# Mutating a minibinder against a bacterial TIR domain

The target is a bacterial TIR domain-containing protein, possibly just one domain of it. The binding site is a helical surface with a neighbouring loop, and the 91-residue binder faces it with its β-strands.

Target sequence: MNRVYLGGTWSGNWNANHWRKRFIPMLNINYFDPIVKDWTPECMAEEIHQRKSCDFCLCVLTPMMTGHYATAEVTDDSNKRPGKTILVVLREDEGKSFTDSQWKSFNALRKLIELNGAAVFESLEDVAEFLNQACGGCYES

Starting binder: GDDVVVLFFDAVVFDDEDDNSVTALIFFEDEDGDNGVLMINVRYVELSDGKYLATYTIKFVDADDDVSEYTDTKEVDEDDIFEFDFEFFFR

The two are predicted to dock like this:
Amino acid sequence: MNRVYLGGTWSGNWNANHWRKRFIPMLNINYFDPIVKDWTPECMAEEIHQRKSCDFCLCVLTPMMTGHYATAEVTDDSNKRPGKTILVVLREDEGKSFTDSQWKSFNALRKLIELNGAAVFESLEDVAEFLNQACGGCYES
Amino acid sequence: GDDVVVLFFDAVVFDDEDDNSVTALIFFEDEDGDNGVLMINVRYVELSDGKYLATYTIKFVDADDDVSEYTDTKEVDEDDIFEFDFEFFFR
């Protein structure tokens, strides 16, 4: 069974992990959630391992973001593993929206990610549909 | 006069046992108010004791779909690994 790494926006607040909460129930495949309450060096090593070994590496960017680390991370993934890398930028989430200027910047990022050979989707639902179909007719899972 | 305003800059070093790279992103606004991104990616392959082959990839993408790409490779010493040289990009 395929597995997807659930990367992307994390604000340092457990309440800000809502996109994963909405997304996980949509999946018919395995997933790895890198967000942990009690960080240790072993957690970081596992995160790095899972990011490389998962069949797909998803990055979801939302207006809840507090920095741009994930934008550099997905860009690096798209250079190294374009066939496994997926980007979604949500313009609106959890009552916040990206400004027009921010959105223009993310549109440029989306084009860059596609130029590197990675996949870009417009919604969590579209990604889930893609991932669920990519398991080759996982009929009974 | 600079024709470009930097909106945001960040660089991330990805250094684990098998995966040596630096990725930097510069989000900018040009003089026409259009937003874009400049990517600088450097990947390293060890050649010998303290010497590395660095492959630089620079991509420029703006909102008007203008795309430019530059790639170059050079040998660097271990002391220079994971270091950005902005003269390379702003000559």
């Amino acid at each position: 069974m395929n597995r997807v790494y659930l990367g992307g926006t994390w604000s340092g607040n457990w309440n800000a992990n809502h996109w994963r909460k909405r997304f996980i129930p949509m999946l018919n495949i395995n997933y790895f959630d890198p967000i942990v309450k009690d960080w240790t060096p072993e957690c970081m090593a596992e995160e790095i391992h899972q990011r490389k070994s998962c069949d797909f590496c998803l990055c979801v960017l939302t207006p809840m973001m507090t920095g741009h680390y994930a934008t550099a991370e997905v860009t690096d993934d798209s250079n190294k593993r374009p066939g496994k890398t997926i980007l979604v930028v949500l313009r609106e989430d959890e009552g916040k929206s990206f400004t027009d200027s921010q959105w223009k910047s993310f549109n440029a990022l989306r084009k860059l990610i596609e130029l590197n050979g990675a996949a870009v989707f417009e919604s969590l639902e579209d990604v889930a549909e893609f991932l669920n179909q990519a398991c080759g007719g996982c009929y009974e899972s | 006069g600079d024709d470009v305003v930097v909106l945001f800059f960040d660089a991330v070093v990805f250094d684990d046992e098998d995966d040596n790279s630096v990725t930097a992103l510069i989000f900018f606004e040009d003089e026409d108010g259009d937003n874009g991104v400049l990517m600088i990616n450097v990947r390293y392959v060890e050649l010998s004791d303290g010497k590395y082959l660095a492959t630089y990839t620079i991509k420029f993408v703006d909102a008007d779909d203008d795309v430019s790409e530059y790639t170059d490779t050079k040998e660097v010493d271990e002391d220079d690994i994971f270091e950005f040289d902005f003269e390379f990009f702003f000559r």

Every structure and binding outcome here is computed, not measured. Each design adds mutations to the running best, initially the starting binder, and is compared with it.

## D16Y/L25N

Does D16Y/L25N send predicted binding up, down or neither? Sharply down. Binder Asp16 forms a salt bridge with target Lys52, and binder Leu25 rests against target Thr71, Ala72 and Thr75. The variant cannot be placed reliably, but losing a charge pair and putting a polar amide on a nonpolar patch could both hurt.

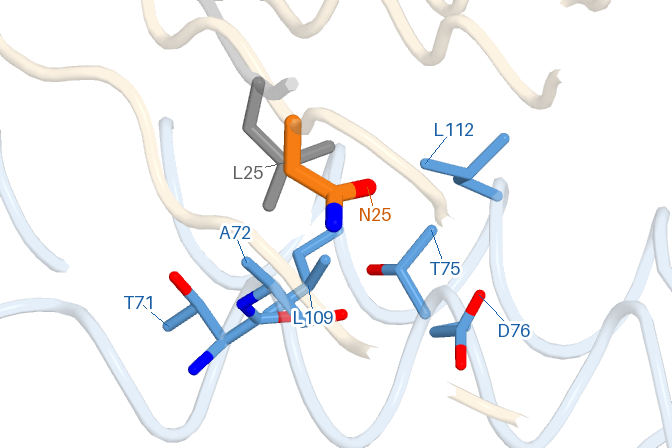
L25N overlaid on the earlier pose near target Thr71, Ala72 and Thr75, with the old side chain gray, the new orange and the target blue. These views use one predicted model apiece and draw its polar contacts as dashes; only those that persist from model to model count as bonds in the text.

## D10Y/D16G/M39R

What happens to predicted affinity with D10Y/D16G/M39R? It falls steeply, and the binder's placement is again uncertain. Binder Asp10 only grazes target His68 and Tyr69 beforehand. Glycine cannot keep the Lys52 salt bridge, and arginine may be too polar where binder Met39 lies against target Thr75 and Leu112.

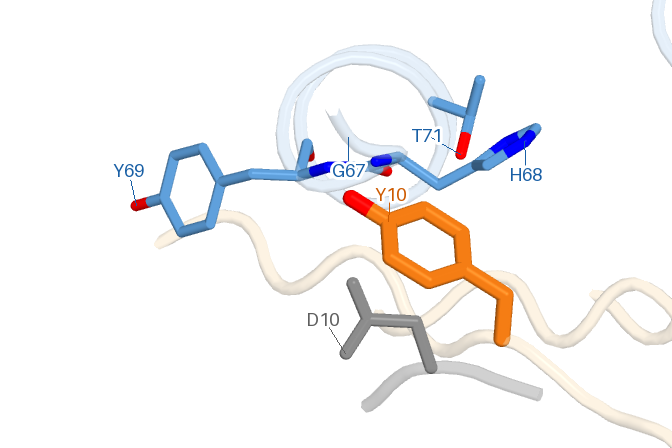
D10Y overlaid on the earlier pose near target His68 and Tyr69.

## F14S/N35Q/M39Y

Is F14S/N35Q/M39Y predicted to be favourable or unfavourable? Strongly unfavourable. With no dependable pose, only the old contacts offer clues. Serine is too small to cover target Arg51, Ala72, Glu73 and Asp76 as binder Phe14 does. Glutamine may overshoot binder Asn35's hydrogen bonds to target Ser101 and Ser105, and tyrosine is stiffer than methionine.

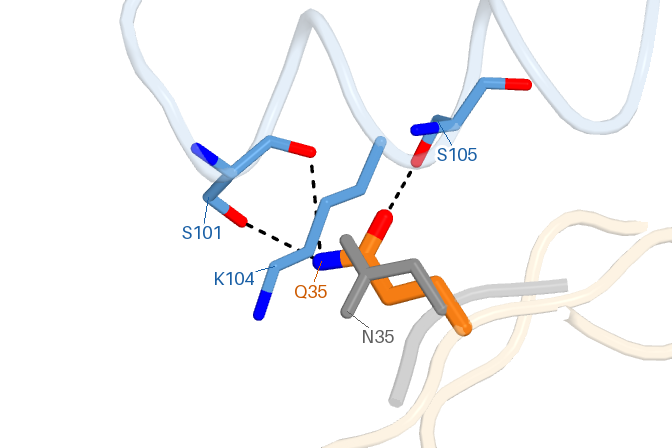
N35Q beside target Ser101, Lys104 and Ser105.

## F8L/N35S/V37L

Does F8L/N35S/V37L improve modelled binding? No, it makes it much worse. Binder Leu37 adds target Leu109 to valine's contacts with Ala108 and Leu112. However, binder Leu8 gives up phenylalanine's contact with target His68, and binder Ser35 loses asparagine's hydrogen bonds. These losses probably outweigh the extra packing.

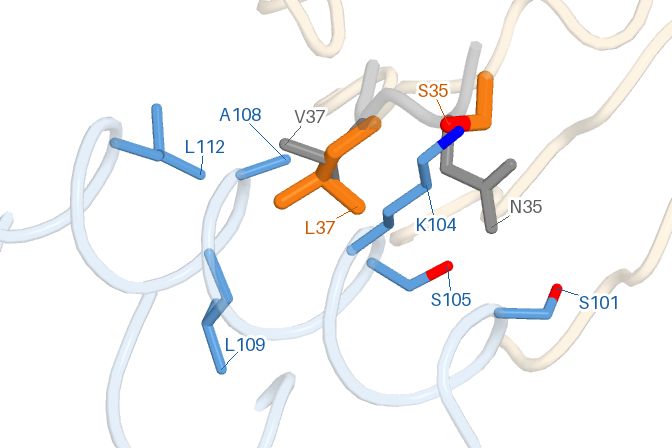
N35S and V37L near target Ser101, Ser105, Leu109 and Leu112.

## F8Y/D18S/N41D

Up, down or flat: where does F8Y/D18S/N41D take predicted binding? Up, making this the running best. Binder loop residue Ser18 hydrogen-bonds to target Lys52, which aspartate only brushed. That may help, though binder Tyr8 has no lasting contact here and binder Asp41 sits near the like-charged target Asp76. The contacts explain the gain only partly.

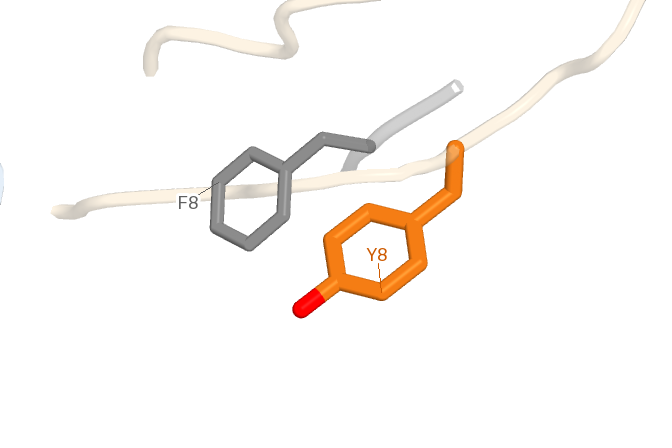
F8Y, with the old binder overlaid on the new pose and no target residue close enough to draw.

## L25V/D65G

How does predicted affinity respond to L25V/D65G? It rises, and both mutations join the running best. Binder Val25 keeps target Ala72 and Thr75 but releases Thr71, while Gly65 gives up a salt bridge to target Lys111.

Along the binder's first strand, Asp10 gains packing and a backbone hydrogen bond with target Tyr69, Val12 reaches target Asp76, and Phe14 loses several contacts. The smaller side chains may let the sheet settle differently, though neither can be credited alone.

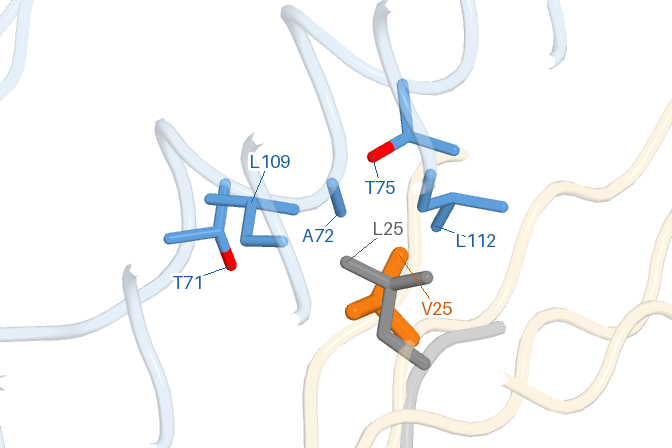
L25V beside target Thr71, Ala72 and Thr75.

## V12P/D41N/D80E

Does the model find V12P/D41N/D80E favourable or unfavourable? Very unfavourable. Binder Pro12 loses valine's packing against target Tyr69, Ala72 and Asp76, and binder Ser21 loses its hydrogen bond to target Lys80. Binder positions 41 and 80 contribute little contact before or after. Proline, which lacks a backbone NH, may disturb the strand.

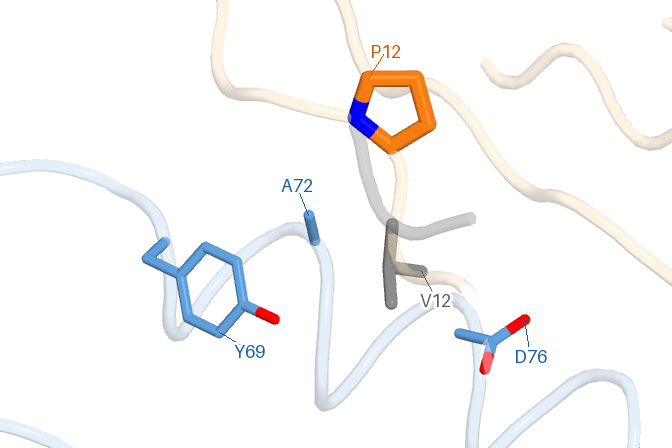
V12P near target Tyr69, Ala72 and Asp76.

## V12P/F14L

Is V12P/F14L expected to improve binding? No, it makes it worse. Binder Leu14 covers target Tyr69, Ala72, Glu73 and Asp76, far more than phenylalanine now does. But binder Pro12 trades valine's partners for target His68, and binder Asp10 leaves Tyr69, suggesting that the strand slips.

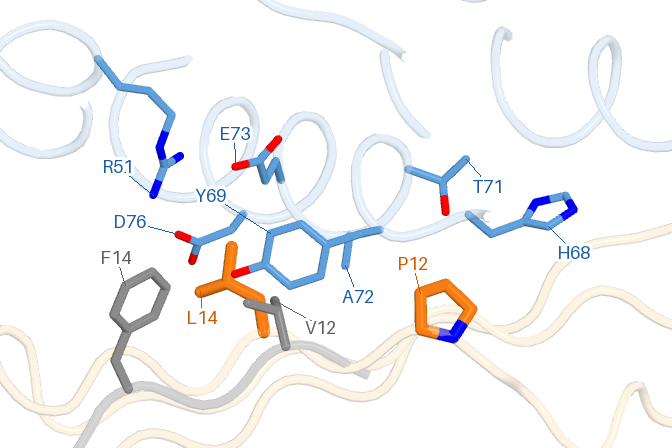
V12P and F14L near target His68, Tyr69 and Ala72, with the old binder overlaid on the new pose.

## F14H/D19N/R43P

Does predicted binding go up, down or stay flat with F14H/D19N/R43P? Down. Binder His14 gains a hydrogen bond to target Asp76, but neutral Asn19 cannot keep aspartate's salt bridge to target Lys80. Binder Pro43 replaces a marginal contact with none and may strain the third strand.

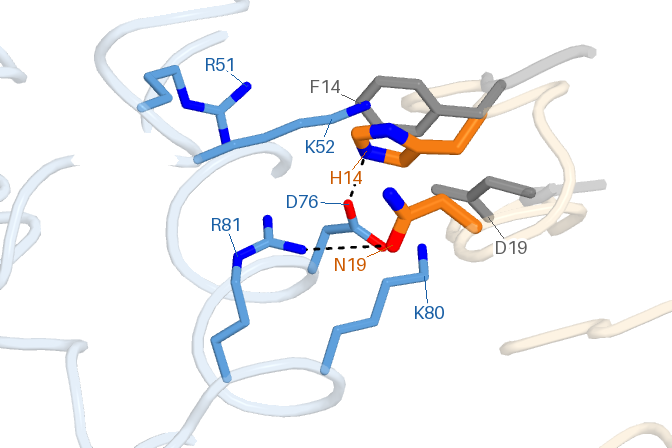
F14H and D19N near target Lys52, Asp76 and Lys80.

## Y8I/F14L/N35F

What does Y8I/F14L/N35F do to computed affinity? It lowers it. In the running best, binder Tyr8 rests on target His68, and isoleucine does not. Binder Phe35 touches target Ser101 and Lys104 but cannot make asparagine's hydrogen bonds. Binder Leu14 again reaches target Tyr69 as binder Asp10 leaves it, so the two may compete.

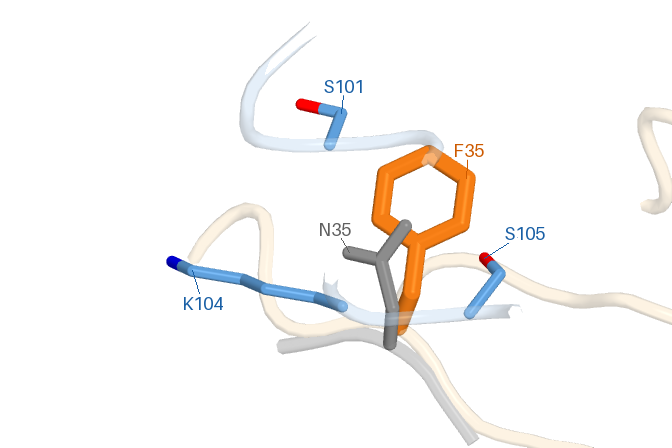
N35F beside target Ser101, Lys104 and Ser105.

## Y8R/S21P

Is the prediction for Y8R/S21P favourable or unfavourable? Highly unfavourable. Binder Arg8 loses target His68, and binder Pro21 has no hydroxyl to offer target Lys80. The binder shifts, with its Ala11 and Val13 taking over contacts around target His68 and Tyr69. Proline may also distort the second strand.

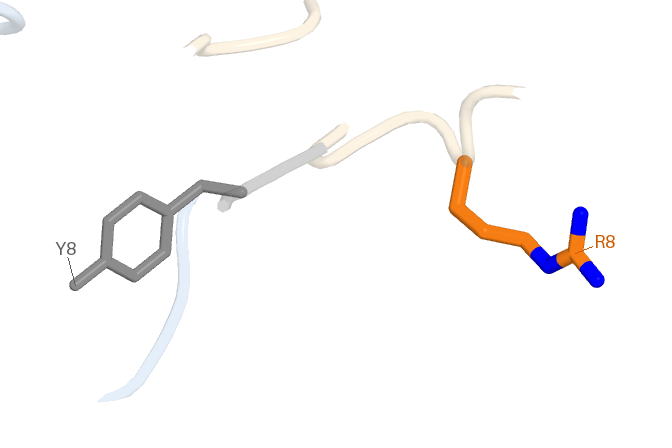
Y8R, with the old binder overlaid on the new pose and no target residue within drawing range.

## A63E/F89Y

Does A63E/F89Y improve predicted binding? No, it weakens it. Both positions lie in binder loops without lasting target contacts. Glu63 gains a backbone hydrogen bond to target Lys111, while Tyr89 gains nothing. Elsewhere, binder Asp10, Val12 and Val61 each lose a contact, for no evident reason.

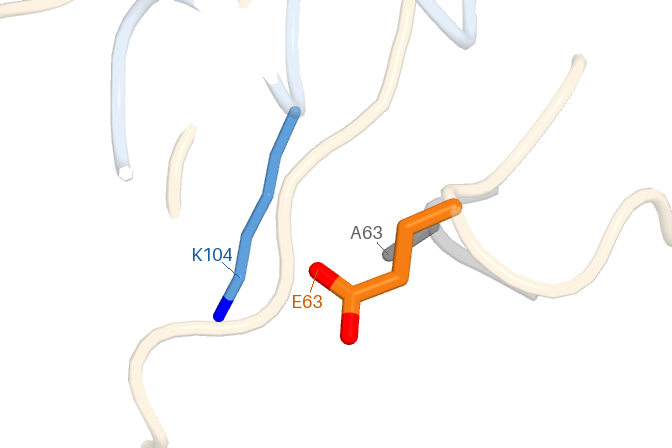
A63E beside target Lys104.

## F14A/K59W

Up, down or flat: how does F14A/K59W affect modelled binding? Far down. Binder Trp59 still lies against target Leu112 and Leu115 but lacks lysine's hydrogen bond to Asn116. Binder Ala14 loses phenylalanine's light contacts. Lysine probably suits its site by pairing a nonpolar stem with a polar tip.

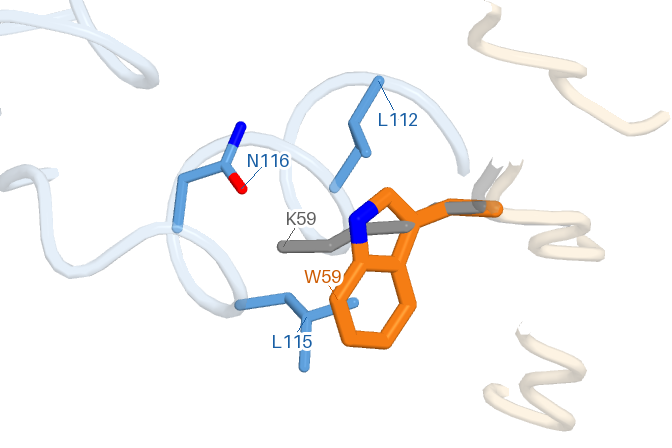
K59W beside target Leu112, Leu115 and Asn116.

## V12P/A63E

What happens to expected affinity with V12P/A63E? It falls. Binder Glu63 meets target Lys104 and makes a backbone hydrogen bond to Lys111. Binder Pro12, however, only skims target His68 and Ala72, and binder Asp10 loses His68 and Tyr69. New packing by binder Phe14 apparently does not compensate.

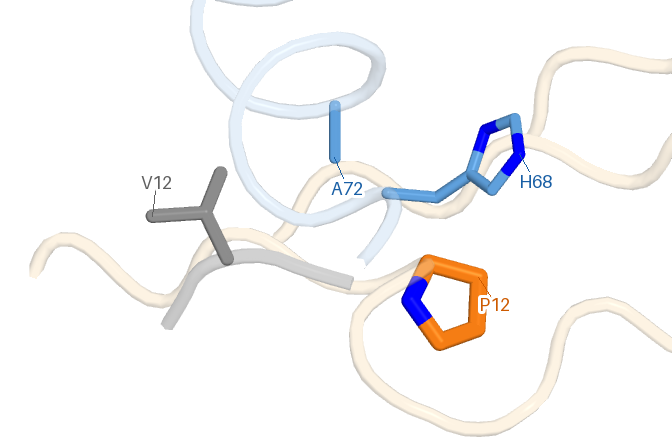
V12P near target His68 and Ala72, with the old binder overlaid on the new pose.

## F14Y/D19N/F27Y

Is F14Y/D19N/F27Y favourable or unfavourable for predicted binding? Unfavourable. Binder Tyr14 stays as peripheral as phenylalanine, and Asn19 again forfeits the salt bridge to target Lys80. Binder Tyr27 hydrogen-bonds to target Thr71 but loses Leu109, possibly a poor exchange for nonpolar packing.

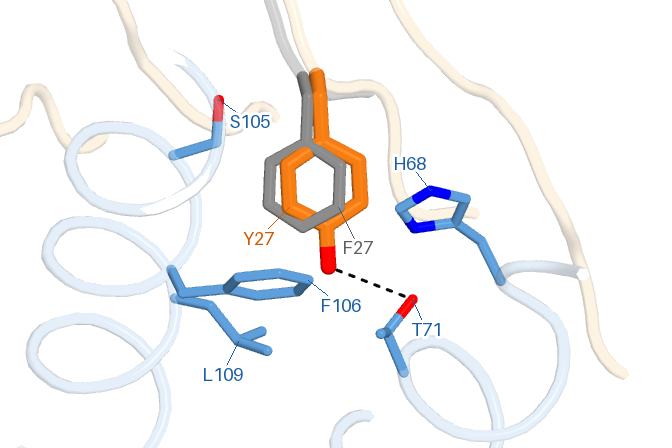
F27Y among target Thr71, Ser105 and Leu109.

## V12P/V45T

Does the model show V12P/V45T improving binding? No, it is much worse. Binder Pro12 keeps target Tyr69 but loses Ala72 and Asp76, and binder Glu29 gains a hydrogen bond to target Ser101. Binder position 45 stays off the interface. Proline is the likelier cause, although threonine could affect the fold.

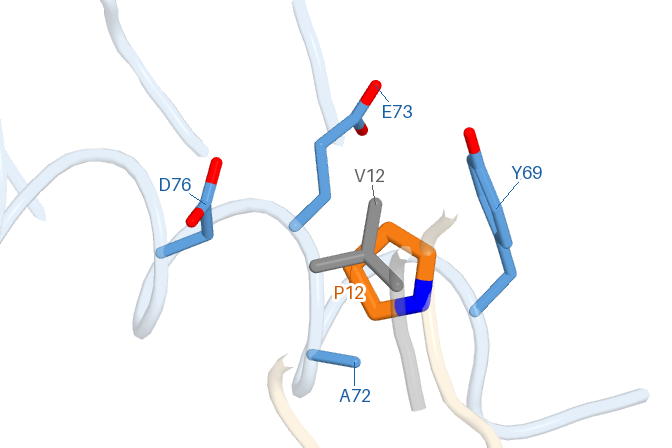
V12P near target Tyr69, Ala72 and Asp76.

## Y8T/K59Q

Is predicted binding up, down or flat after Y8T/K59Q? Steeply down. Binder Thr8 misses target His68, and binder Asp10 detaches from target Tyr69. Binder Gln59 keeps target Leu112 but loses Leu115 and Asn116, perhaps because it is shorter than lysine.

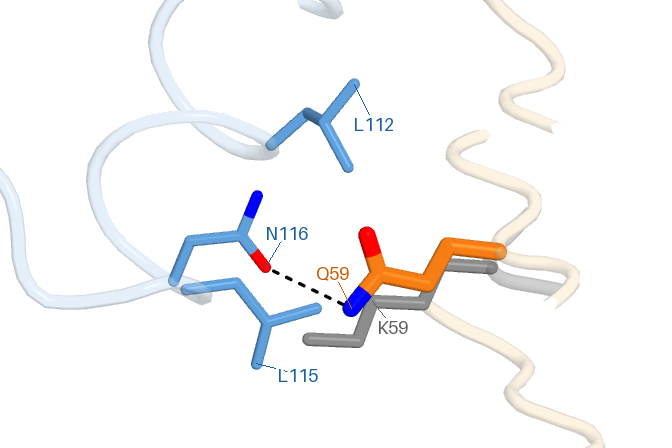
K59Q beside target Leu112, Leu115 and Asn116.

## D19E/M39V/R43F

How does computed affinity change with D19E/M39V/R43F? It drops sharply. Binder Glu19 extends its salt bridging from target Lys80 to Lys52 and Arg81, Val39 keeps methionine's partners, and Phe43 loses only glancing contacts. These changes do not explain the drop. Farther away, binder Tyr8 and Asp10 lose target His68, which may matter more.

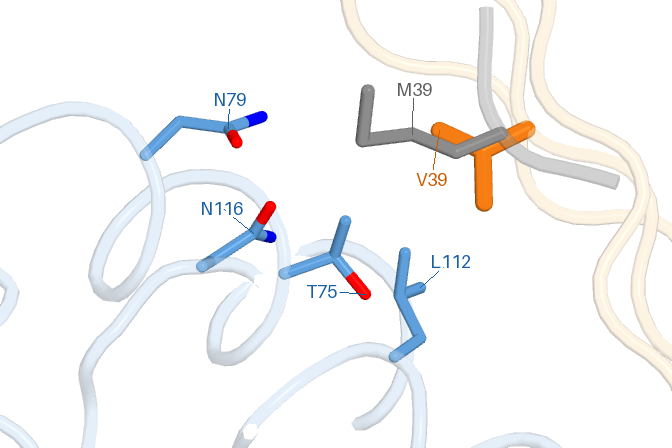
M39V beside target Thr75 and Leu112.

## The resulting binder

The best design overall carries F8Y/D18S/L25V/N41D/D65G. It is predicted to bind better than the starting binder, with a confidently modelled interface.

Final binder: GDDVVVLYFDAVVFDDESDNSVTAVIFFEDEDGDNGVLMIDVRYVELSDGKYLATYTIKFVDADGDVSEYTDTKEVDEDDIFEFDFEFFFR

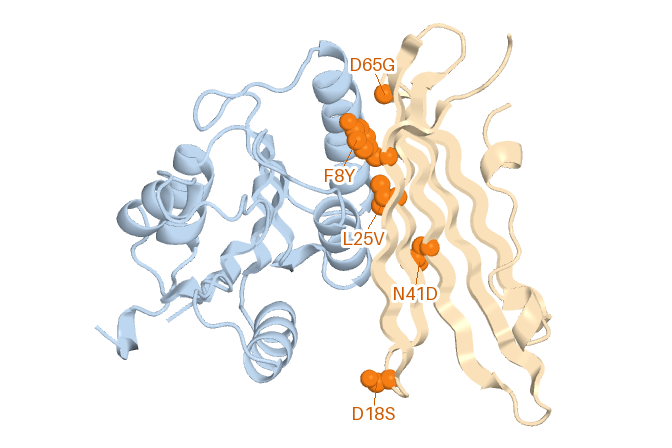
The final complex, with the target pale blue, the binder pale orange and the mutated side chains as orange spheres.

## What this target wants from a binder

Because mutations always come in groups, preferences at single positions are inferences.

The predictions favour a nonpolar centre. Binder Val25, Phe27, Val37, Met39, Val61 and Val67 cover a surface that includes target Ala72, Thr75, Ala108, Leu109, Leu112 and Leu115. In the binder's first strand, they favour an aromatic ring at position 8 for target His68, Asp10 against target Tyr69, and compact Val12 against target Tyr69, Ala72 and Asp76. Every design replacing binder Phe14 scores lower, although its final contacts are too slight to explain why.

Around this centre, the predictions favour polar groups of matching reach. Binder Asp19 and Ser21 meet target Lys80, and binder Thr23 hydrogen-bonds to target Asp76. Binder Asn35 pairs with target Ser101 and Ser105, while binder Lys59 crosses target Leu112 and Leu115 to reach Asn116.

They argue against proline in the binder's strands, polar replacements in the centre, and giving up the hydrogen bonds at binder positions 35 and 59. A new salt bridge or hydrogen bond often fails to raise predicted affinity when established contacts slip elsewhere.